Substitutions in a nanobody against a putative Pseudomonas acyl carrier protein

Target, a putative acyl carrier protein from Pseudomonas: MDKKTTIKHWLVAYIADLVGIDQAEVAQDVPFSTFGLDSAAVIGMTGDLSDWLSTEIDPTVVYEHPTIEALATHAWEASETAAA

Starting nanobody, numbered sequentially along the chain: EVQLVESGGGLVQAGESLRLSCAASGSIASASFLGWYRQPPGKQREGVAAIVRRNLKLYAESVKGRFAISKANAKNTVYLQMNSLRPEDTAVYYCKVKLNGVTYWGQGTQVTVSS

A model of the two together, with the target as the first chain:
């Protein structure tokens, strides 16, 4: 399993638990607001992802990357740059 | 400053279990992140399990269903229960705790799983 897919799955599990739905119900290509998450929750999630990856991710990037797919791609690129 | 000390590592056979402990020198009740990482021989350190806000437990895909992270705030200790161990789980295991914006790492404990 590649790193980007692993990050997507991490975000799916995080959101599913946060909102109390099945992981299969978490669409990866819709805005985070679709799940009823406010900005504070999404920023906090991004901070937790940054801690998990041990990679600096500016939490405000969620405004430019408002879906699991987009955020995971950004986080993956950031983690690859840090590893270099 | 908080010190983290891992223990519970060792040599076991495939299919067996181990429980790792990470004892903190101070309170972890307010920690924003509690996690276990591992560094396999010749590889980069990778995330294994974490507890994030509201006691949410998250795992690497390779360990889901086999490992369980937990904490005991009264003992300032984070645990990793490792079941159904495989040779690929062989690594030095580290705990990580984030308190008041500061990240702390333990020294690591060796886990070796023989076939």
């Amino acid at each position: 399993m590649d790193k980007k897919t692993t990050i997507k799955h991490w975000l799916v599990a995080y959101i599913a638990d946060l909102v109390g739905i099945d992981q299969a119900e978490v669409a990866q290509d819709v805005p985070f607001s679709t799940f009823g998450l406010d900005s504070a929750a999404v920023i906090g999630m991004t901070g937790d992802l940054s801690d998990w990856l041990s990679t600096e991710i500016d939490p405000t990037v969620v405004y430019e990357h408002p879906t699991i797919e987009a955020l995971a791609t950004h986080a993956w690129e950031a983690s690859e740059t840090a590893a270099a | 400053e908080v010190q983290l000390v891992e223990s519970g590592g060792g040599l076991v056979q495939a299919g067996e279990s181990l429980r790792l402990s990470c004892a903190a020198s101070g309170s972890i009740a307010s920690a924003s992140f509690l996690g276990w990482y591992r560094q396999p021989p010749g590889k980069q350190r990778e995330g294994v399990a974490a507890i994030v806000r509201r006691n949410l437990k998250l795992y690497a895909e390779s360990v889901k269903g086999r490992f369980a992270i937990s904490k005991a705030n009264a003992k300032n200790t984070v645990y990793l229960q490792m079941n159904s161990l495989r040779p690929e789980d062989t690594a030095v295991y580290y705990c990580k705790v984030k308190l008041n914006g500061v990240t702390y790492w333990g020294q690591g404990t060796q886990v070796t799983v023989s076939s």

All structures here are computed rather than measured, as is every verdict on whether a substitution strengthens, weakens or maintains binding.

1. What does F33W + A50V + R54G do to the starting nanobody, the first baseline? Result: Predicted binding is much weaker. In the baseline, CDR1 Phe33 rests against target Asp51 and Trp52, CDR2 Ala50 also meets Trp52, and CDR2 Arg54 has no steady partner. The mutant cannot be placed reliably. Larger side chains may crowd the target tryptophan, but no substitution can be blamed individually.

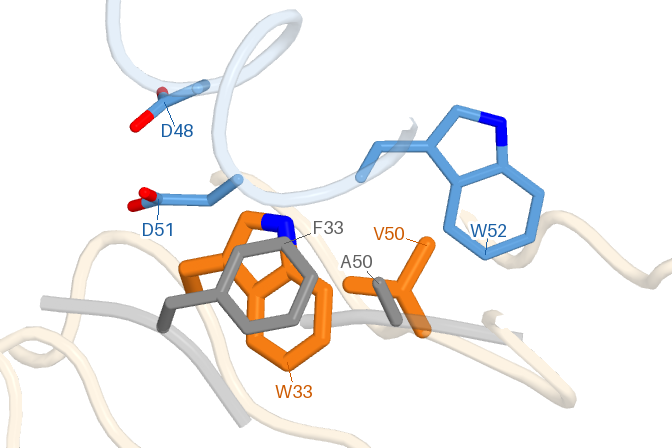
F33W and A50V near target Asp48, Asp51 and Trp52, with old side chains gray, new ones orange and target residues blue. Throughout, dashed lines are the polar contacts of just the one model drawn; the discussion ignores those that don't recur across predictions.

2. How does R53H, in CDR2, compare with the baseline? Result: It is computed to be strongly unfavorable. Arg53 only grazes target Tyr14 and Asp48, whereas histidine lies against both and hydrogen-bonds to them. These added contacts do not explain the loss.

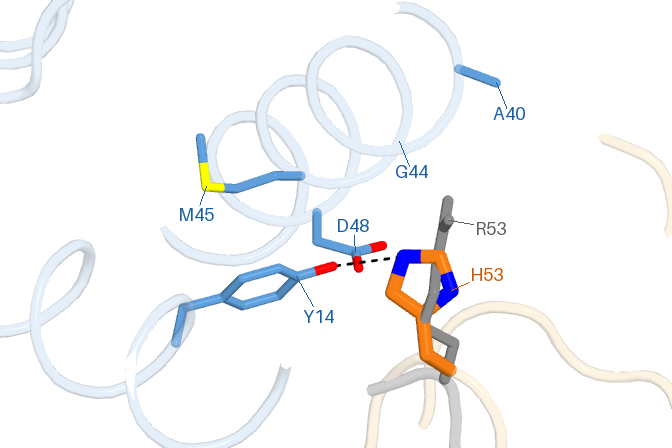
R53H with target Tyr14, Gly44 and Asp48.

3. What about R53Y at the same position? Result: Predicted binding is far weaker. The light contact with target Tyr14 and Asp48 gives way to a model with no dependable binding mode. Taken with the histidine mutant, this suggests that a flexible, positive side chain suits this acidic neighborhood better than a ring.

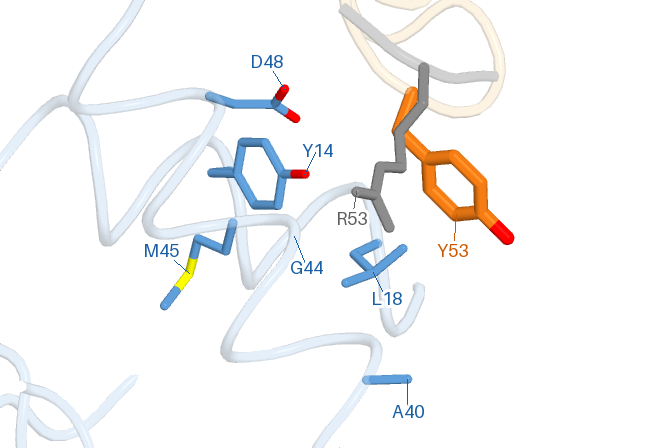
R53Y with target Tyr14, Leu18, Gly44 and Asp48.

4. What follows from A50Y + V52W + K98Q? Result: The combination is computed to be highly unfavorable. In the baseline, Ala50 touches target Trp52, CDR2 Val52 fits against target Tyr14 and Asp48, and CDR3 Lys98 forms a salt bridge with target Asp51. The mutant's placement is uncertain. Bulky rings at the small positions, the lost charge, or both could be responsible.

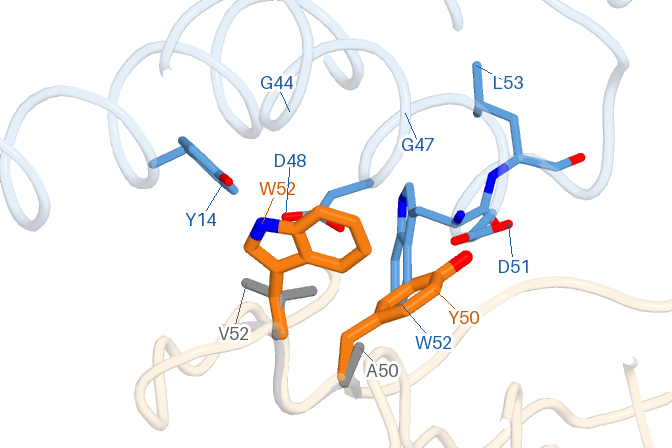
V52W and A50Y laid onto the baseline pose, near target Tyr14, Asp48 and Trp52.

5. How does F33N + L58V + K98N fare? Result: Predicted binding is much weaker, and the model settles on no trustworthy pose. The substitutions remove the Phe33 ring and the Lys98 charge, and shorten CDR2 Leu58, which covers target Trp10, Ala13 and Tyr14. Nonpolar contact and charge pairing probably both suffer, though their shares cannot be separated.

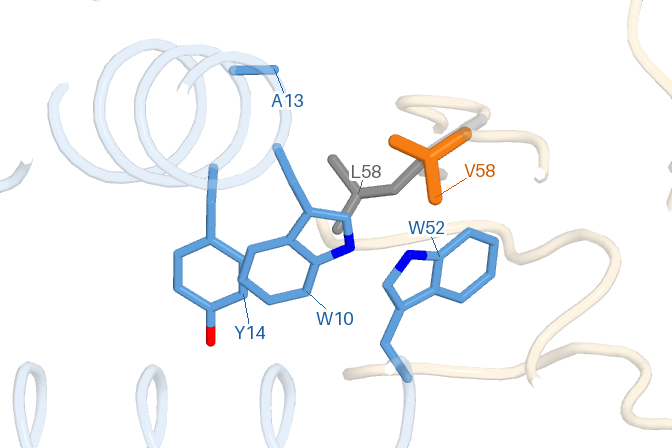
L58V with target Trp10, Ala13, Tyr14 and Trp52.

6. What is the effect of R54V alone? Result: It is computed to be very unfavorable. Neither arginine nor valine at this CDR2 position holds a steady contact with the target, so the contacts offer no explanation. A residue can evidently matter to the prediction without a direct partner.

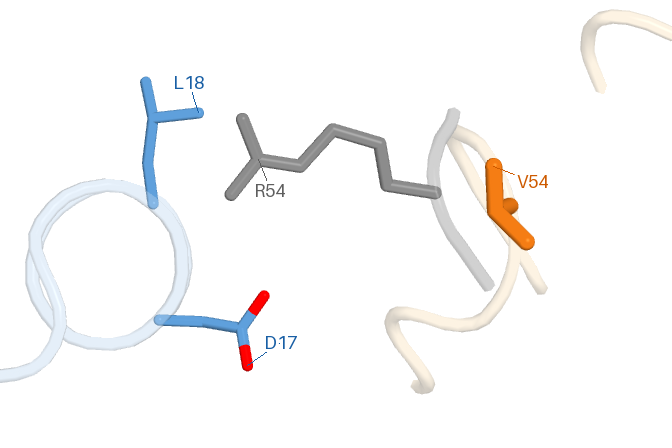
R54V with target Asp17 and Leu18.

7. What happens with L58G? Result: Predicted binding is far weaker, with no reliable docking. Glycine has no side chain to replace the leucine lying across target Trp10, Ala13 and Tyr14. This single substitution suggests that covering that nonpolar helical surface helps hold the nanobody in place.

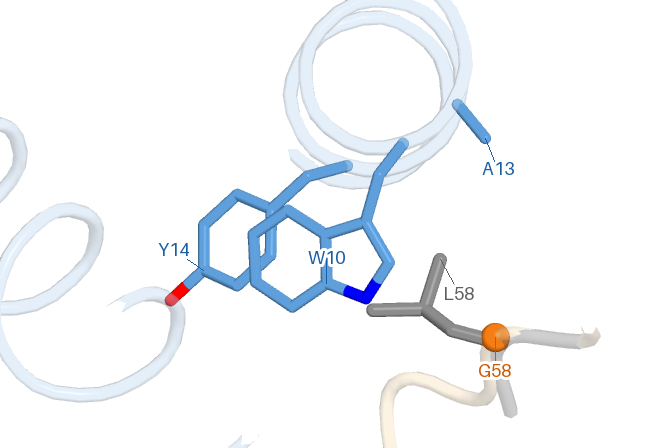
L58G laid onto the baseline pose, with target Trp10, Ala13 and Tyr14.

8. How does L56F, in CDR2, affect the design? Result: It is computed to be favorable, and this mutant becomes the baseline. Leu56 touches target Tyr14 and Asp17; phenylalanine keeps both and also reaches Ala13, which binder Leu58 gives up. Binder Arg53 gains a hydrogen bond to target Tyr14. The broader ring plausibly covers this helix better, although the neighboring adjustment may also contribute.

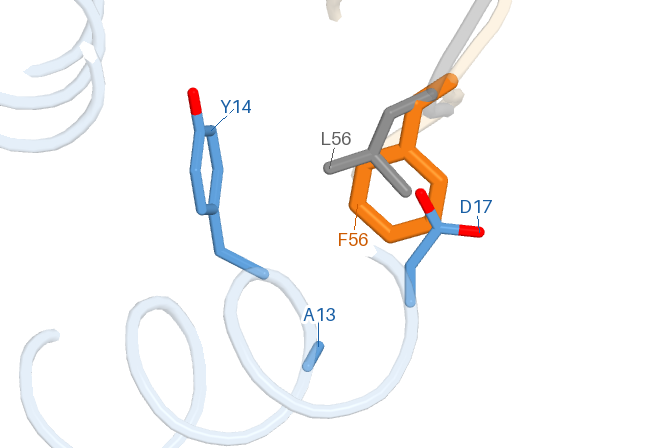
L56F with target Ala13, Tyr14 and Asp17.

9. What does V52T + F56P + T103N do to this baseline? Result: Predicted binding is much weaker. The nanobody shifts: Thr52 hydrogen-bonds to target Asp17 instead of meeting Tyr14 and Asp48, and Pro56 retains only Asp17. CDR3 Asn103 brushes target Asp48 and Asp51, where threonine had no steady contact. Binder Phe33 moves from target Asp51 toward Trp10 and Tyr14, and framework Tyr37 loses its hydrogen bonds to the backbone of target Asp51 and Trp52. The new contacts apparently cannot replace the old arrangement.

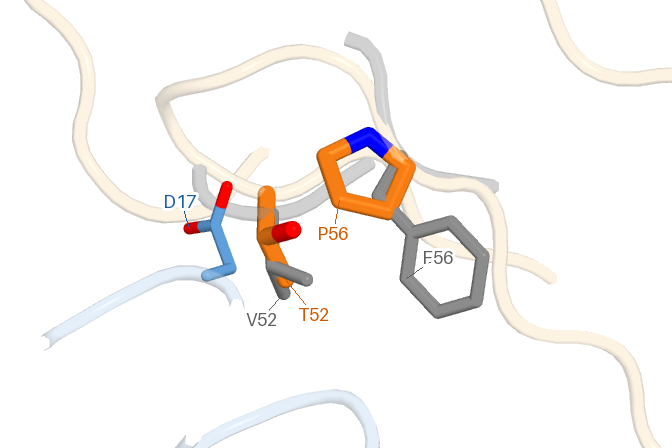
F56P and V52T near target Asp17, with the old binder laid onto the new pose.

10. How does L58P compare? Result: The substitution is computed to be unfavorable. Proline keeps leucine's contact with target Trp10 and adds Trp52, while binder Phe56 also reaches Trp10. However, binder Val52 and Arg53 both lose target Tyr14, including the arginine's hydrogen bond. Proline's constrained backbone may disturb how CDR2 meets that tyrosine.

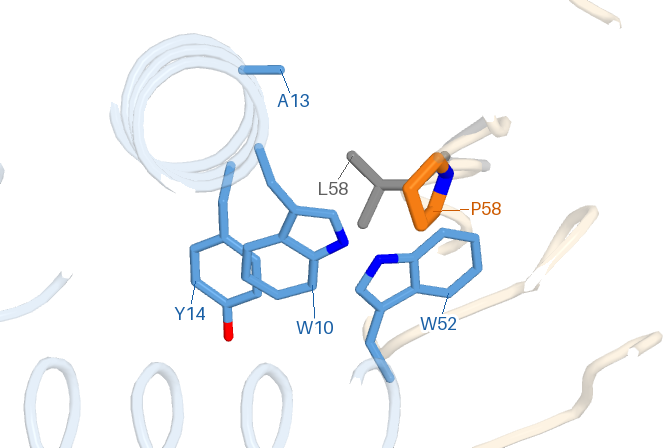
L58P with target Trp10, Ala13, Tyr14 and Trp52.

11. What comes of R54Y? Result: Predicted binding is far weaker. Tyrosine reaches target Leu18, where arginine had no steady partner. Binder Arg53 leaves target Tyr14 and hydrogen-bonds to the Gly44 backbone and, through its own backbone, to Asp48. Binder Tyr37 no longer lies against target Trp52. In this loop, with Asn55 and Phe56 alongside, the rearrangement seems to cost more than it returns.

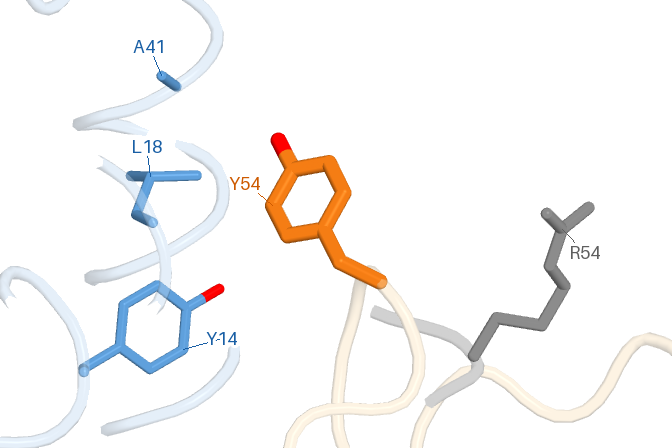
R54Y near target Tyr14, Leu18 and Ala41, with the old binder laid onto the new pose.

12. What is the effect of Y59W, in CDR2? Result: It is computed to be unfavorable. Tyrosine and tryptophan alike make only marginal contact with target Trp52. The larger ring adds nothing at the interface, and the contacts leave the decline unexplained.

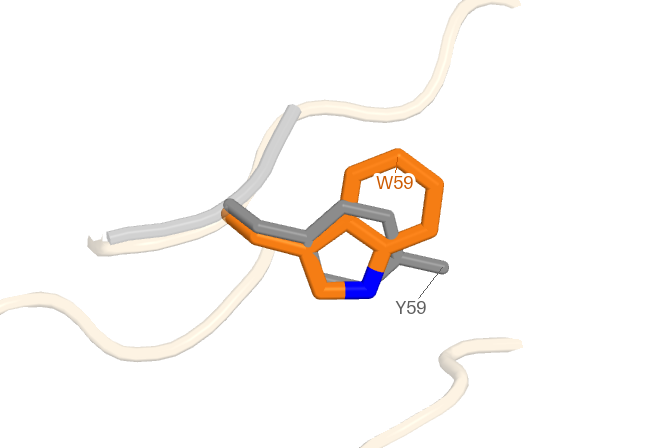
Y59W, with no target residue close enough to be drawn.

13. How does F33Y + A50N + K96Q fare? Result: Predicted binding is much weaker, and no pose is well supported. In the baseline, Phe33 and Ala50 give target Trp52 nonpolar neighbors, while CDR3 Lys96 hydrogen-bonds to the target's Asp51 backbone and loop residue Ser54. Added polarity beside the tryptophan or loss of the lysine could each hurt; this mutant does not distinguish them.

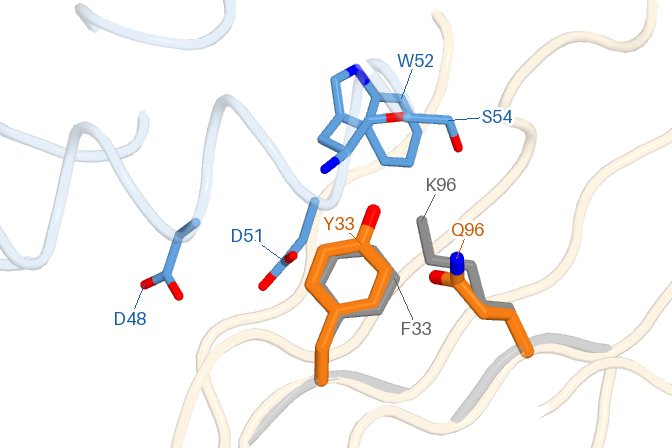
F33Y and K96Q laid onto the baseline pose, with target Asp51, Trp52 and Ser54.

14. What does F33Q do by itself? Result: It is computed to be strongly unfavorable, leaving the nanobody without a convincing position on the target. A flexible, polar amide replaces the ring that sits against target Asp51 and Trp52. This isolates position 33 and suggests that phenylalanine's flat, nonpolar face matters there.

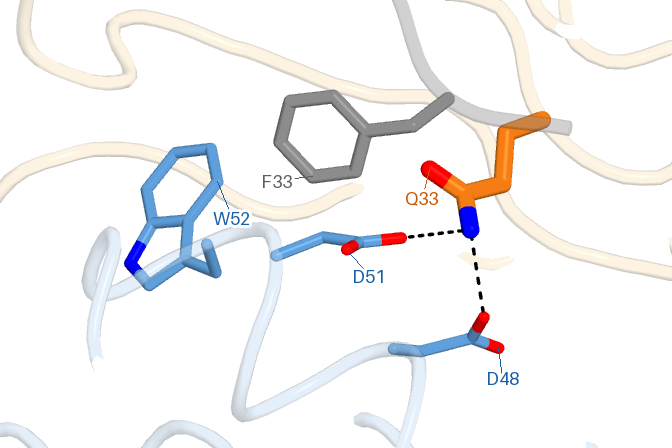
F33Q with target Asp48, Asp51 and Trp52.

15. What follows from R54Y + N55G + F56L? Result: Predicted binding is much stronger, and this mutant becomes the baseline. Tyr54 gains target Leu18; Leu56 also reaches Leu18, keeping Tyr14 and Asp17 but releasing Ala13. Position 55 has no steady contact before or after. Binder Arg53 trades target Tyr14 and a salt bridge with Asp17 for hydrogen bonds with Gly44 and Asp48. Mutant 11 makes a similar switch and fares poorly, so the difference lies in N55G, F56L or both. Glycine's backbone freedom or the smaller leucine may let the loop seat Tyr54 while binder Tyr37 stays against target Trp52.

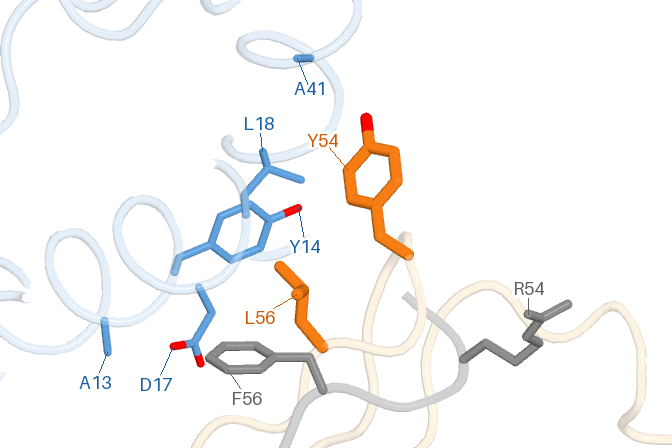
F56L and R54Y with target Ala13, Tyr14, Asp17 and Leu18.

16. How does S32K + F33Y + K96R compare with this baseline? Result: The set is computed to be highly unfavorable, with no dependable pose. CDR1 Ser32 only skims target Asp48, Phe33 meets target Asp51 and Trp52, and Lys96 bonds to target Asp51 and Ser54. Although two substitutions resemble the originals and the other adds positive charge near an acid, all add bulk, which may not fit. None is tested separately.

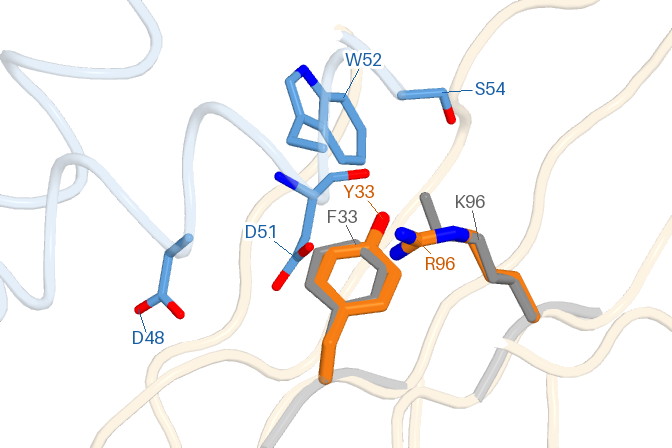
F33Y and K96R laid onto the baseline pose, with target Asp48, Asp51, Trp52 and Ser54.

17. What happens with L58I? Result: Predicted binding is weaker. Leucine here touches target Trp10, Ala13 and Tyr14; isoleucine keeps the aromatic residues but misses Ala13. The two are equal in size, so branching closer to the backbone probably gives a poorer fit.

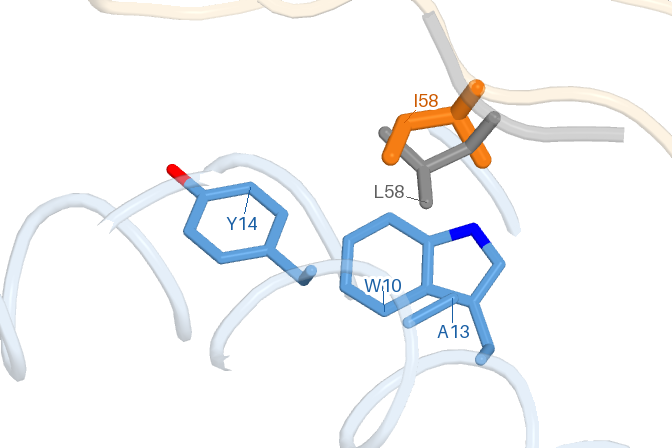
L58I with target Trp10, Ala13 and Tyr14.

The best design overall is mutant 15, with a confidently modelled interface and much stronger predicted binding than the start. Because F56L reverses L56F, it differs from the starting nanobody only by R54Y + N55G.

Final nanobody: EVQLVESGGGLVQAGESLRLSCAASGSIASASFLGWYRQPPGKQREGVAAIVRYGLKLYAESVKGRFAISKANAKNTVYLQMNSLRPEDTAVYYCKVKLNGVTYWGQGTQVTVSS

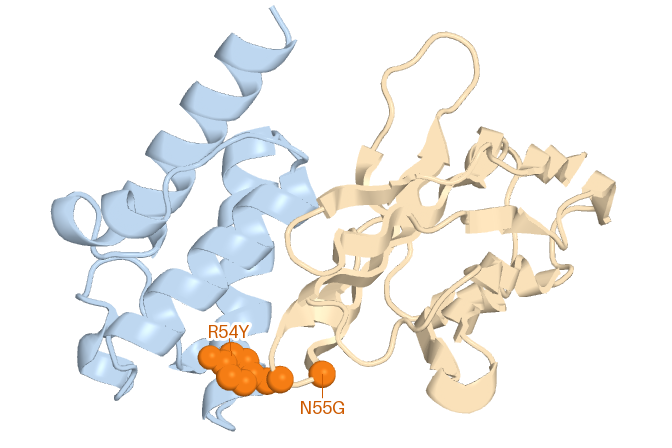
The final complex, with the target pale blue, the binder pale orange and side chains that differ from the start as orange spheres.

The predictions favor nonpolar cover along the target helix bearing Trp10, Ala13, Tyr14, Asp17 and Leu18. Binder Leu58 outperforms glycine, proline and isoleucine there. Position 56 accepts leucine or phenylalanine, depending on its neighbors, and Tyr54 reaches target Leu18 but is favored only in the loop carrying Gly55 and Leu56.

Around target Asp48, Asp51 and Trp52, the predictions favor Phe33 with small, nonpolar Ala50 and Val52, plus Tyr37 hydrogen-bonding to the target backbone. Positive side chains complement the acids: binder Arg53 forms a salt bridge with Asp48, Lys98 forms one with Asp51, and Lys96 bonds to the Asp51 backbone and Ser54. Framework Glu61 adds contact with target Met1. Support for binder positions 50, 52, 96 and 98 comes only from contacts and combined substitutions.

The predictions disfavor glutamine at binder position 33, histidine or tyrosine at 53, valine at 54 and tryptophan at 59. Extra contacts alone do not ensure stronger predicted binding, and neighboring CDR2 substitutions are best judged together.